# Swapping side chains on a minibinder for a VapC family toxin

The target is a type II toxin-antitoxin system VapC family toxin from Saprospirales.

Target sequence: MNGKFLLDTNAVIGLLGGDAGLVQLLQSAVWVGVPVIVELEFLSFPNLSSSDEVLFAQFKNRVEIISLDAADTALLQQIIQLRRGFNLKLPDTIIAATALQRQAALLSNDAVFRRISSLSLQTF

Starting minibinder: NPDETPEERRARRRARRIYILEFWEEFIAVGEEFVDEVREAVKRRIEEKGGDVSEEEVARIRREVDEELVPELKEKFGEQDEEIDKAEEAAQ

In silico complex, binder last:
């Protein structure tokens, strides 16, 4: 474990809701990242409260938001390979590929990520 | 900073780890306190209405209380952001 963590949407929800396991785990982190697709998913929830927006804005100032850049051909190719190889939904492939690119453990309880043997997966 | 020595990099990383620890714990604590405040304010408003309100009305009250209390939440985070900025400047 190299102290680098990438969060999926449910990990963000859990952390912002005060999940003690996530808080404790991230105390030793040296890098925390969130793919931009996770930001989009979070902020698009239909019942998002004003305080949720404020909490996310503060969270965003404390982590690295990772864009999906068309010029990053290596990342795009990795996404394509994961989607073909593991029959994953596109958002999941983007999340997994981002974690692999950054050599980070993906914080997720979604069992679909267990399909990717090269992925460091940390449940919470 | 390309001119950063190895010793300076280690010190900066240590300072950021301390900052990250204060960031996560303090950030979460502020959020948890806010959730508790909303819960108590919603409870009081329901009691003022005689306590017999629909789930839809409870949800509406919660949203209204949340919006009413958000300025206080923003103020607490603004103070935290200022402390973070000072700590980062001091580490440079």
């Amino acid at each position: 474990m190299n102290g680098k963590f990438l969060l999926d949407t449910n990990a963000v929800i859990g952390l912002l809701g005060g999940d003690a396991g996530l808080v404790q785990l991230l105390q030793s982190a040296v890098w925390v990242g969130v793919p931009v697709i996770v930001e989009l998913e979070f902020l698009s929830f239909p019942n998002l409260s004003s305080s949720d927006e404020v909490l996310f804005a503060q969270f965003k100032n404390r982590v690295e938001i990772i864009s999906l850049d068309a010029a990053d051909t290596a990342l795009l190719q990795q996404i394509i390979q994961l989607r073909r190889g593991f029959n994953l939904k596109l958002p999941d492939t983007i999340i997994a590929a981002t974690a692999l690119q950054r050599q980070a453990a993906l914080l997720s309880n979604d069992a679909v990520f267990r399909r990717i043997s090269s992925l460091s997966l940390q449940t919470f | 900073n390309p001119d950063e020595t190895p010793e300076e990099r280690r010190a900066r990383r240590r300072a950021r780890r301390i900052y990250i620890l204060e960031f996560w714990e303090e950030f979460i604590a502020v959020g948890e306190e806010f959730v508790d405040e909303v819960r108590e304010a919603v409870k009081r408003r329901i009691e003022e209405k005689g306590g017999d309100v629909s789930e839809e009305e409870v949800a509406r009250i919660r949203r209204e209380v949340d919006e009413e209390l958000v300025p206080e939440l923003k103020e607490k985070f603004g103070e935290q952001d200022e402390e973070i900025d000072k700590a980062e400047e001091a580490a440079q």

Every structure and binding outcome here is a computed prediction, and none has been measured in the lab.

Step 1. The binder swaps Glu32→Trp and Phe77→Leu are a predicted impairment to binding. Trp32, on the binder's second helix, settles against target Gly18, which the glutamate only grazed. On the third helix, Phe77 spanned target Val54, Leu55 and Gln58, while the smaller leucine reaches only Gln58. Binder Leu73 picks up Leu55, but the pair still falls short, and the starting design remains the parent sequence, the one on which the next swaps are made.

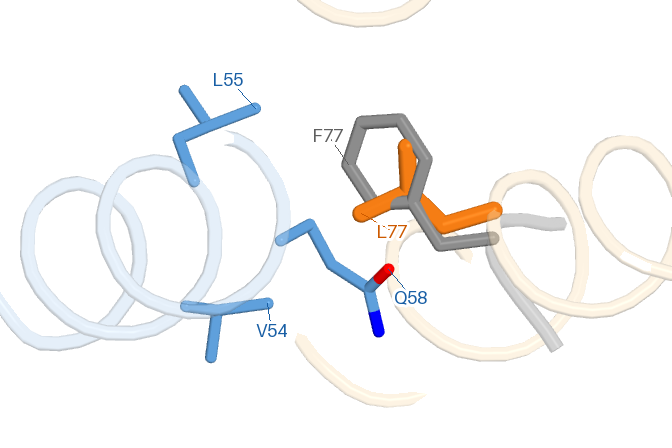
Phe77→Leu beside target Val54, Leu55 and Gln58, with the old side chain in gray, the new one in orange and the target's residues in blue. In every panel, a dashed line is a polar contact in that particular model; the text goes by what most predictions agree on, which may be fewer bonds.

Step 2. With Phe23→Gly and Phe77→Leu present, the binder's hold on the target is expected to stay about the same. Binder position 23 has no steady contact before or after, and Leu77 again keeps only target Gln58. Elsewhere, binder Trp24 meets target Arg62 and binder Glu32 meets target Gly18. This hints that Trp32 was the liability in step 1, though it is never tested alone. Neither swap is kept.

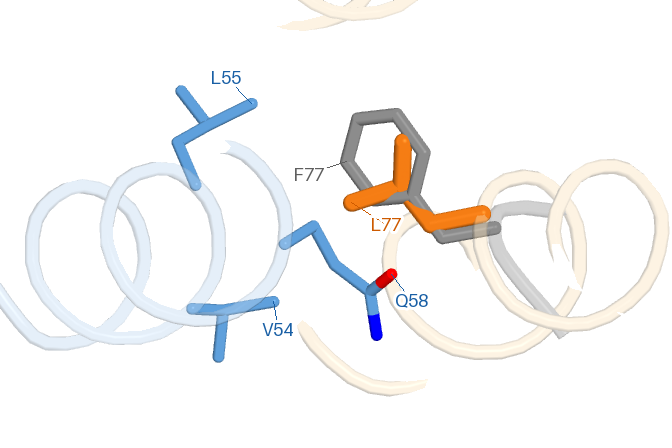
Phe77→Leu, shown with target Val54, Leu55 and Gln58.

Step 3. Introducing Glu32→Asp and Phe77→Tyr into the binder sharply decreases its predicted affinity. The variant cannot be placed reliably on the target, so its contacts are unknown. Tyrosine may bring its hydroxyl too near the greasy target residues Val54 and Leu55, but the shorter acid near target Gly18 could also matter. The parent sequence stands.

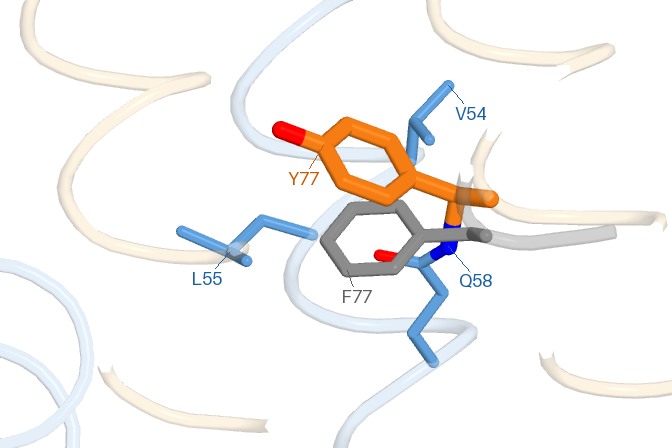
The site of Phe77→Tyr, with target Val54, Leu55 and Gln58.

Step 4. Val30→Ile with Phe77→Leu is a probable wash for modelled binding. Binder position 30 makes no lasting contact with either side chain. Leu77 gives up target Val54 and Leu55, while binder Leu73 takes over Leu55 and binder Trp24 gains target Arg62. Other residues may be compensating for the missing ring, but the swaps bring no advantage and are dropped.

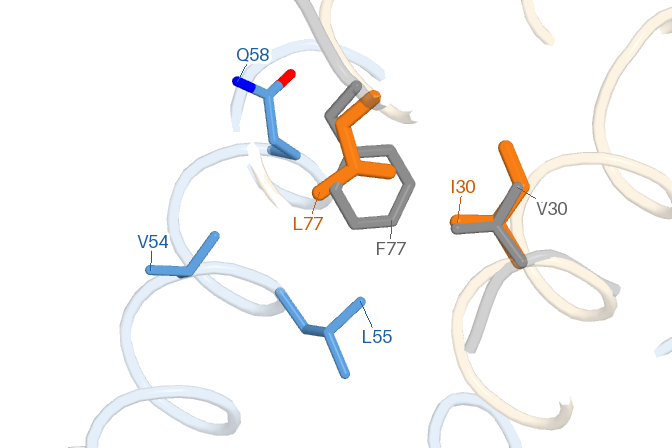
Phe77→Leu and Val30→Ile, with target Val54, Leu55 and Gln58.

Step 5. Provided Ile28→Val and Val35→Arg are present, the binder's hold is predicted to tighten. Both sit on the second helix. Val35 had no steady partner, whereas the long arginine lies against target Gly17 and hydrogen bonds to the backbone of Leu16 and Gly17. Arginine is well suited to backbone oxygens, and glycine has no side chain to obstruct it. Val28 keeps target Val23 and trades Leu15 for Gly18. The new hydrogen bonds are a plausible cause, although the swaps arrive together. Both enter the parent sequence.

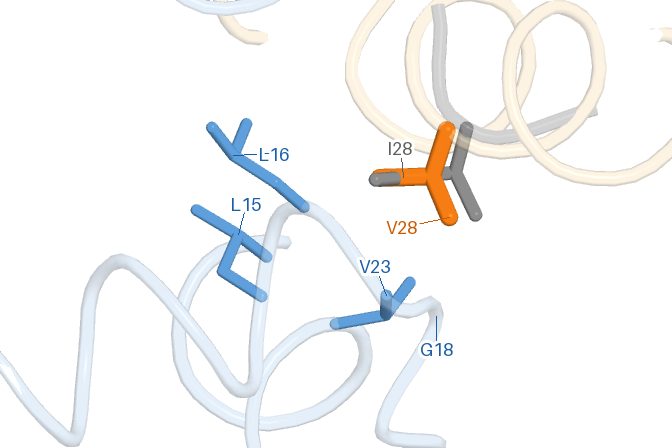
Ile28→Val among target Leu15, Leu16, Gly18 and Val23.

Step 6. Introducing Phe27→Gln and Val28→Phe decreases the binder's computed affinity. The Phe27 ring lay against target Leu16, Gln58, Phe59 and Arg62. Glutamine hydrogen bonds to Arg62 but abandons the rest, and the bulkier Phe28 retains target Val23 while losing Gly18. Binder Glu25 also loses its hydrogen bond to target Gln27. New polar contacts apparently fail to repay the lost packing, and the pair is discarded.

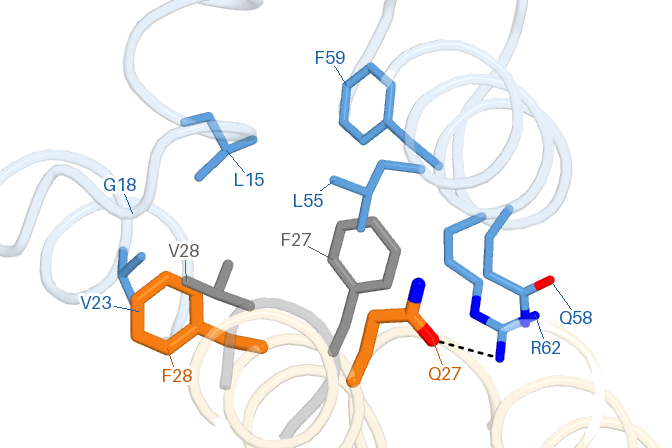
Phe27→Gln and Val28→Phe, with target residues including Gly18, Val23, Gln58, Phe59 and Arg62.

Step 7. Glu25→Gly with Asp66→Phe is a severe predicted impairment. No dependable bound arrangement emerges. In the parent sequence, Glu25 hydrogen bonds to target Gln27, and Asp66, on the third helix, bonds to the backbone of target Ser50 and Ser51 and to the Ser51 side chain. Neither replacement can make those bonds, and glycine may also destabilize the second helix. Both swaps are dropped.

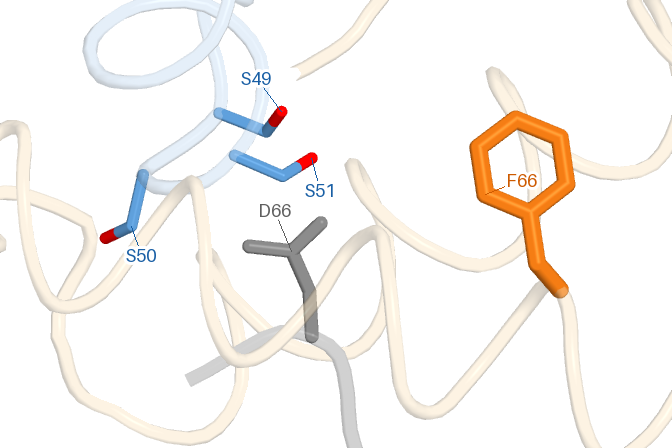
Asp66→Phe near target Ser49, Ser50 and Ser51, with the variant laid onto the earlier design's pose.

Step 8. With Glu25→Tyr and Asp66→Glu in place, the binder's hold is expected to loosen greatly. Tyr25 rests on target Val23 and Gln27 without the old hydrogen bond. Glu66 bonds to target Ser49 and Ser51 but no longer to the backbone, and binder Val28 slips off target Gly18. Since the charge at 66 is preserved, aspartate's shorter reach may be what fits here, though Tyr25 could share the blame. The parent sequence is unchanged.

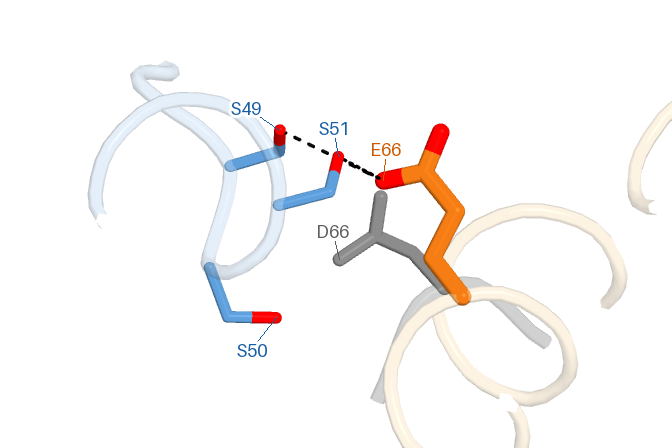
Asp66→Glu beside target Ser49, Ser50 and Ser51.

Step 9. Introducing Arg35→Val and Val70→Ile greatly decreases predicted affinity. Returning to valine removes the backbone hydrogen bonds to target Leu16 and Gly17. Ile70, on the third helix, still touches target Ser50 and Ser51, but neighboring binder Asp66 loses its bonds to their backbone, perhaps because the extra bulk holds the helix away. Polar anchors on both helices suffer at once, and neither swap is kept.

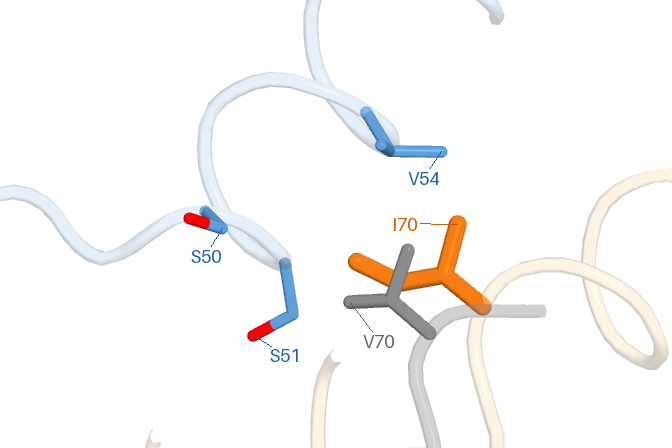
Val70→Ile next to target Ser50, Ser51 and Val54.

Step 10. Leu21→Lys with Val70→Arg is a large impairment to modelled binding. In the loop before the second helix, Leu21 leaned on target Val30, and lysine moves to target Gln27 instead. Arg70 keeps target Ser50 but exchanges Ser51 for Val54, which binder Phe77 no longer touches. A long, charged side chain may fit poorly where a compact valine sat. The parent sequence stays as it is.

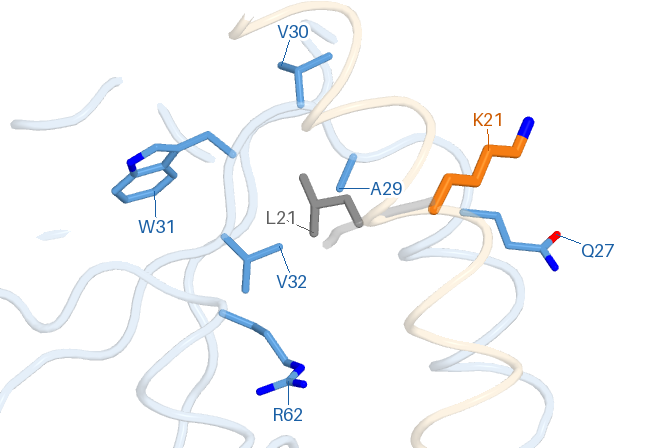
Leu21→Lys with target Gln27, Ala29, Val30, Trp31, Val32 and Arg62.

Step 11. Provided Leu21→Thr and Glu22→Gly are present, the binder's predicted hold tightens. Neither new loop residue has a steady contact, and the one with target Val30 is gone. The gains appear on the binder's first helix: Arg10 meets target Asn61, while Arg14 lies against target Arg62 and hydrogen bonds to the backbone of Val63. Glycine permits unusual backbone angles, so the altered loop may let that helix settle closer. Both swaps join Val28 and Arg35 in the parent sequence.

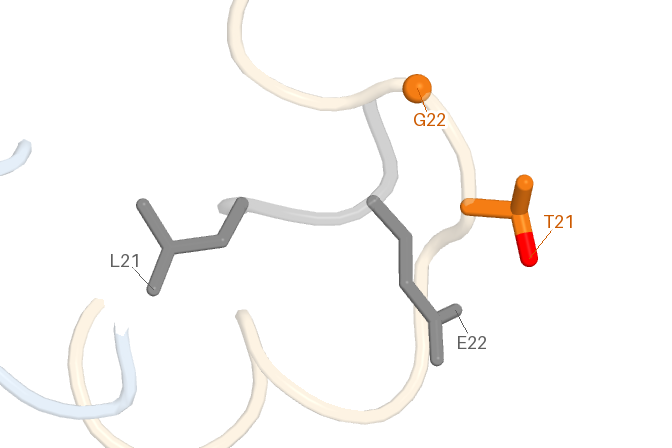
Leu21→Thr and Glu22→Gly, with the old binder laid onto the new pose and no target residue close enough to draw.

Step 12. Introducing Arg35→Ile and Asp66→Trp steeply decreases computed affinity. The binder's position becomes too uncertain to read contacts from. Arg35 had bonded to the backbone of target Leu16 and Gly17, and Asp66 to target Ser51. Putting hydrophobic side chains at both sites probably strips away that anchoring, and the pair is set aside.

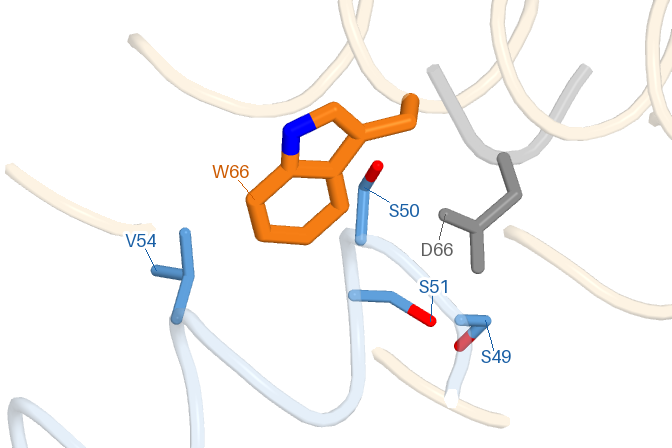
The site of Asp66→Trp, with target Ser49, Ser50, Ser51 and Val54.

Step 13. Arg35→Gln with Phe77→Met is a predicted impairment. Glutamine can donate hydrogen bonds, but it is shorter than arginine, and here it leaves target Leu16 and Gly17 and merely brushes Ser51. Met77 keeps target Gln58 and cedes Leu55 to binder Leu73, while binder Arg14 comes off target Arg62. Because leucine was tolerated at 77 with similar contacts, position 35 is the likelier cause. Neither swap is carried forward.

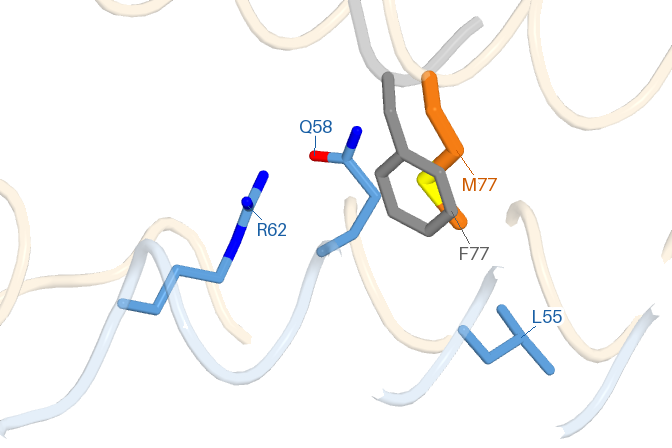
Phe77→Met beside target Leu55, Gln58 and Arg62.

Step 14. With Glu25→Ser and Leu73→Val present, the binder's hold is expected to loosen. Both swaps shorten a side chain. Glu25 touched target Val23 and hydrogen bonded to Gln27, and serine hardly reaches either. Leu73 covered target Ser51 and Val54, whereas valine only skims Val54. Binder Arg14 also loses its bond to the backbone of target Val63. Reach seems to matter at one or both sites, and the parent sequence keeps the longer residues.

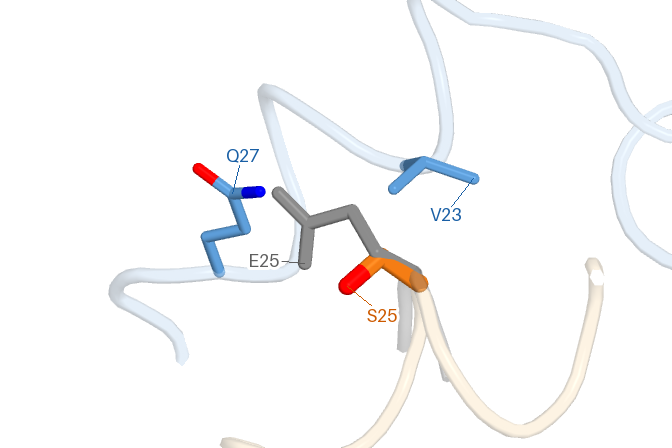
Glu25→Ser facing target Val23 and Gln27.

Step 15. Introducing Val28→Pro and Lys74→Glu greatly decreases predicted affinity. Pro28 keeps target Gly18 and Val23 but loses Leu15, and Glu74 touches target Val54 just as lysine did. Farther off, binder Arg10 and Arg14 let go of target Asn61 and Glu64, respectively. Proline may distort the second helix, since it cannot donate a backbone hydrogen bond, but the charge reversal at 74 cannot be ruled out. Both are discarded.

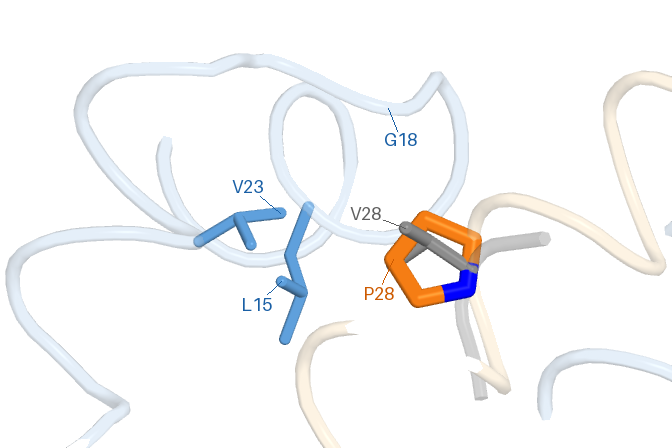
Val28→Pro among target Leu15, Gly18 and Val23.

Step 16. Leu73→Arg with Gln80→Asp is a severe impairment to computed binding. No trustworthy complex is available to inspect. Arginine would put a charge where leucine covered target Ser51 and Val54. Aspartate might seem a good match for target Arg62, but it could be too short to reproduce the hydrogen bond that Gln80 made. The parent sequence stands.

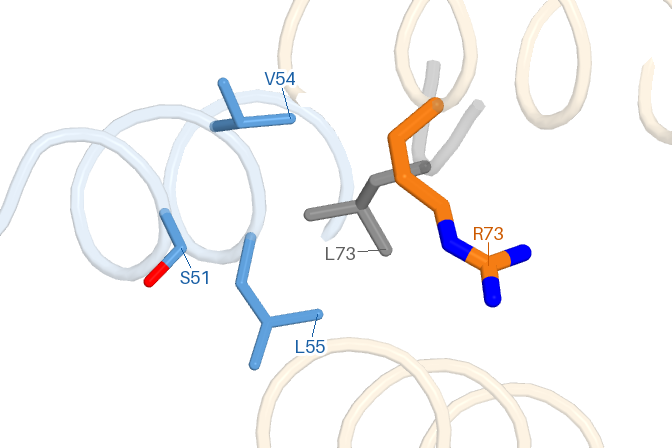
The site of Leu73→Arg, with target Ser51, Val54 and Leu55.

Step 17. Provided Ile18→Phe and Val70→Asn are present, the binder's modelled hold loosens. Position 18, on the first helix, only shifts a glancing contact from target Ala29 to Arg62. Asn70 sits loosely by target Ser50, Ser51 and Val54, where valine fitted against the serines. Binder Arg10 also loses target Asn61, and binder Arg14 its bond to target Val63, so the cost could arise on either helix. Neither swap is kept.

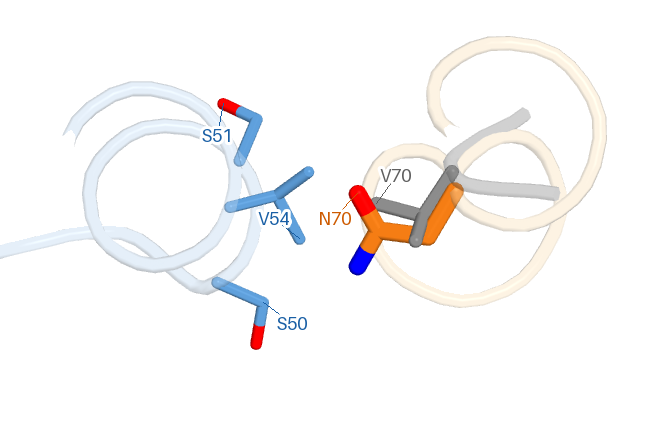
Val70→Asn next to target Ser50, Ser51 and Val54.

Step 18. Introducing Val28→Ile and Phe77→Leu leaves predicted affinity about unchanged. Ile28 keeps target Leu15 and Val23 and trades Gly18 for Leu16. Leu77 touches target Leu55 and Gln58 as the ring did, and binder Phe27 and Leu73 also close in on Leu55. That isoleucine returns without evident cost suggests Arg35 mattered more in step 5. The parent sequence is retained.

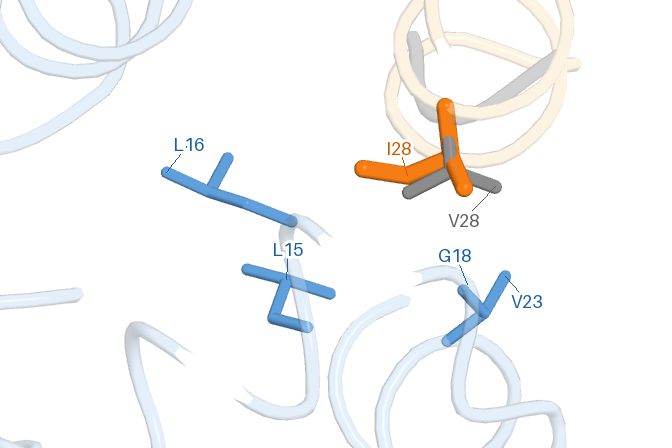
Val28→Ile among target Leu15, Leu16, Gly18 and Val23.

The best design overall is the one from step 11, carrying Leu21→Thr, Glu22→Gly, Ile28→Val and Val35→Arg. It is predicted to bind far better than the starting design, and its interface is modelled with confidence.

Final sequence: NPDETPEERRARRRARRIYITGFWEEFVAVGEEFRDEVREAVKRRIEEKGGDVSEEEVARIRREVDEELVPELKEKFGEQDEEIDKAEEAAQ

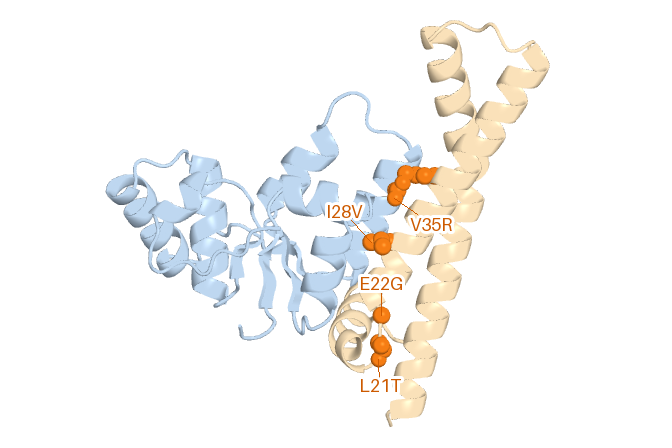
The whole final complex, with the target in pale blue, the binder in pale orange and the side chains that differ from the start as orange spheres.

So what does this target want? Every step pairs its swaps, so lessons about single positions are inferences. The predictions favor a hydrophobic center on the binder's second helix. Trp24, never swapped, lies against target Leu15, Leu26, Val32, Phe59, Arg62 and Val63. Aromatic Phe27 covers target Leu16, Gln58, Phe59 and Arg62, and valine or isoleucine at 28 meets target Leu15 and Val23. Along the third helix, they favor a compact valine at 70, leucine at 73 and phenylalanine or leucine at 77, facing the target helix from Ser50 to Gln58.

Around that center, the predictions favor polar side chains of suitable length: binder Arg35 for the backbone of target Leu16 and Gly17, Asp66 for target Ser51, Glu25 for target Gln27, and Gln80 and Asp81 for a hydrogen bond and a salt bridge to target Arg62. They also favor Thr21 with Gly22 in the binder's loop, a combination that lets Arg10 and Arg14 engage the target from Asn61 to Glu64.

Designs fare worse in the predictions when they replace binder Arg35 or Asp66, even with other polar residues, enlarge position 70 or make it polar, shorten 25 or 73, put a charge at 73, remove the ring at 27, or place proline at 28.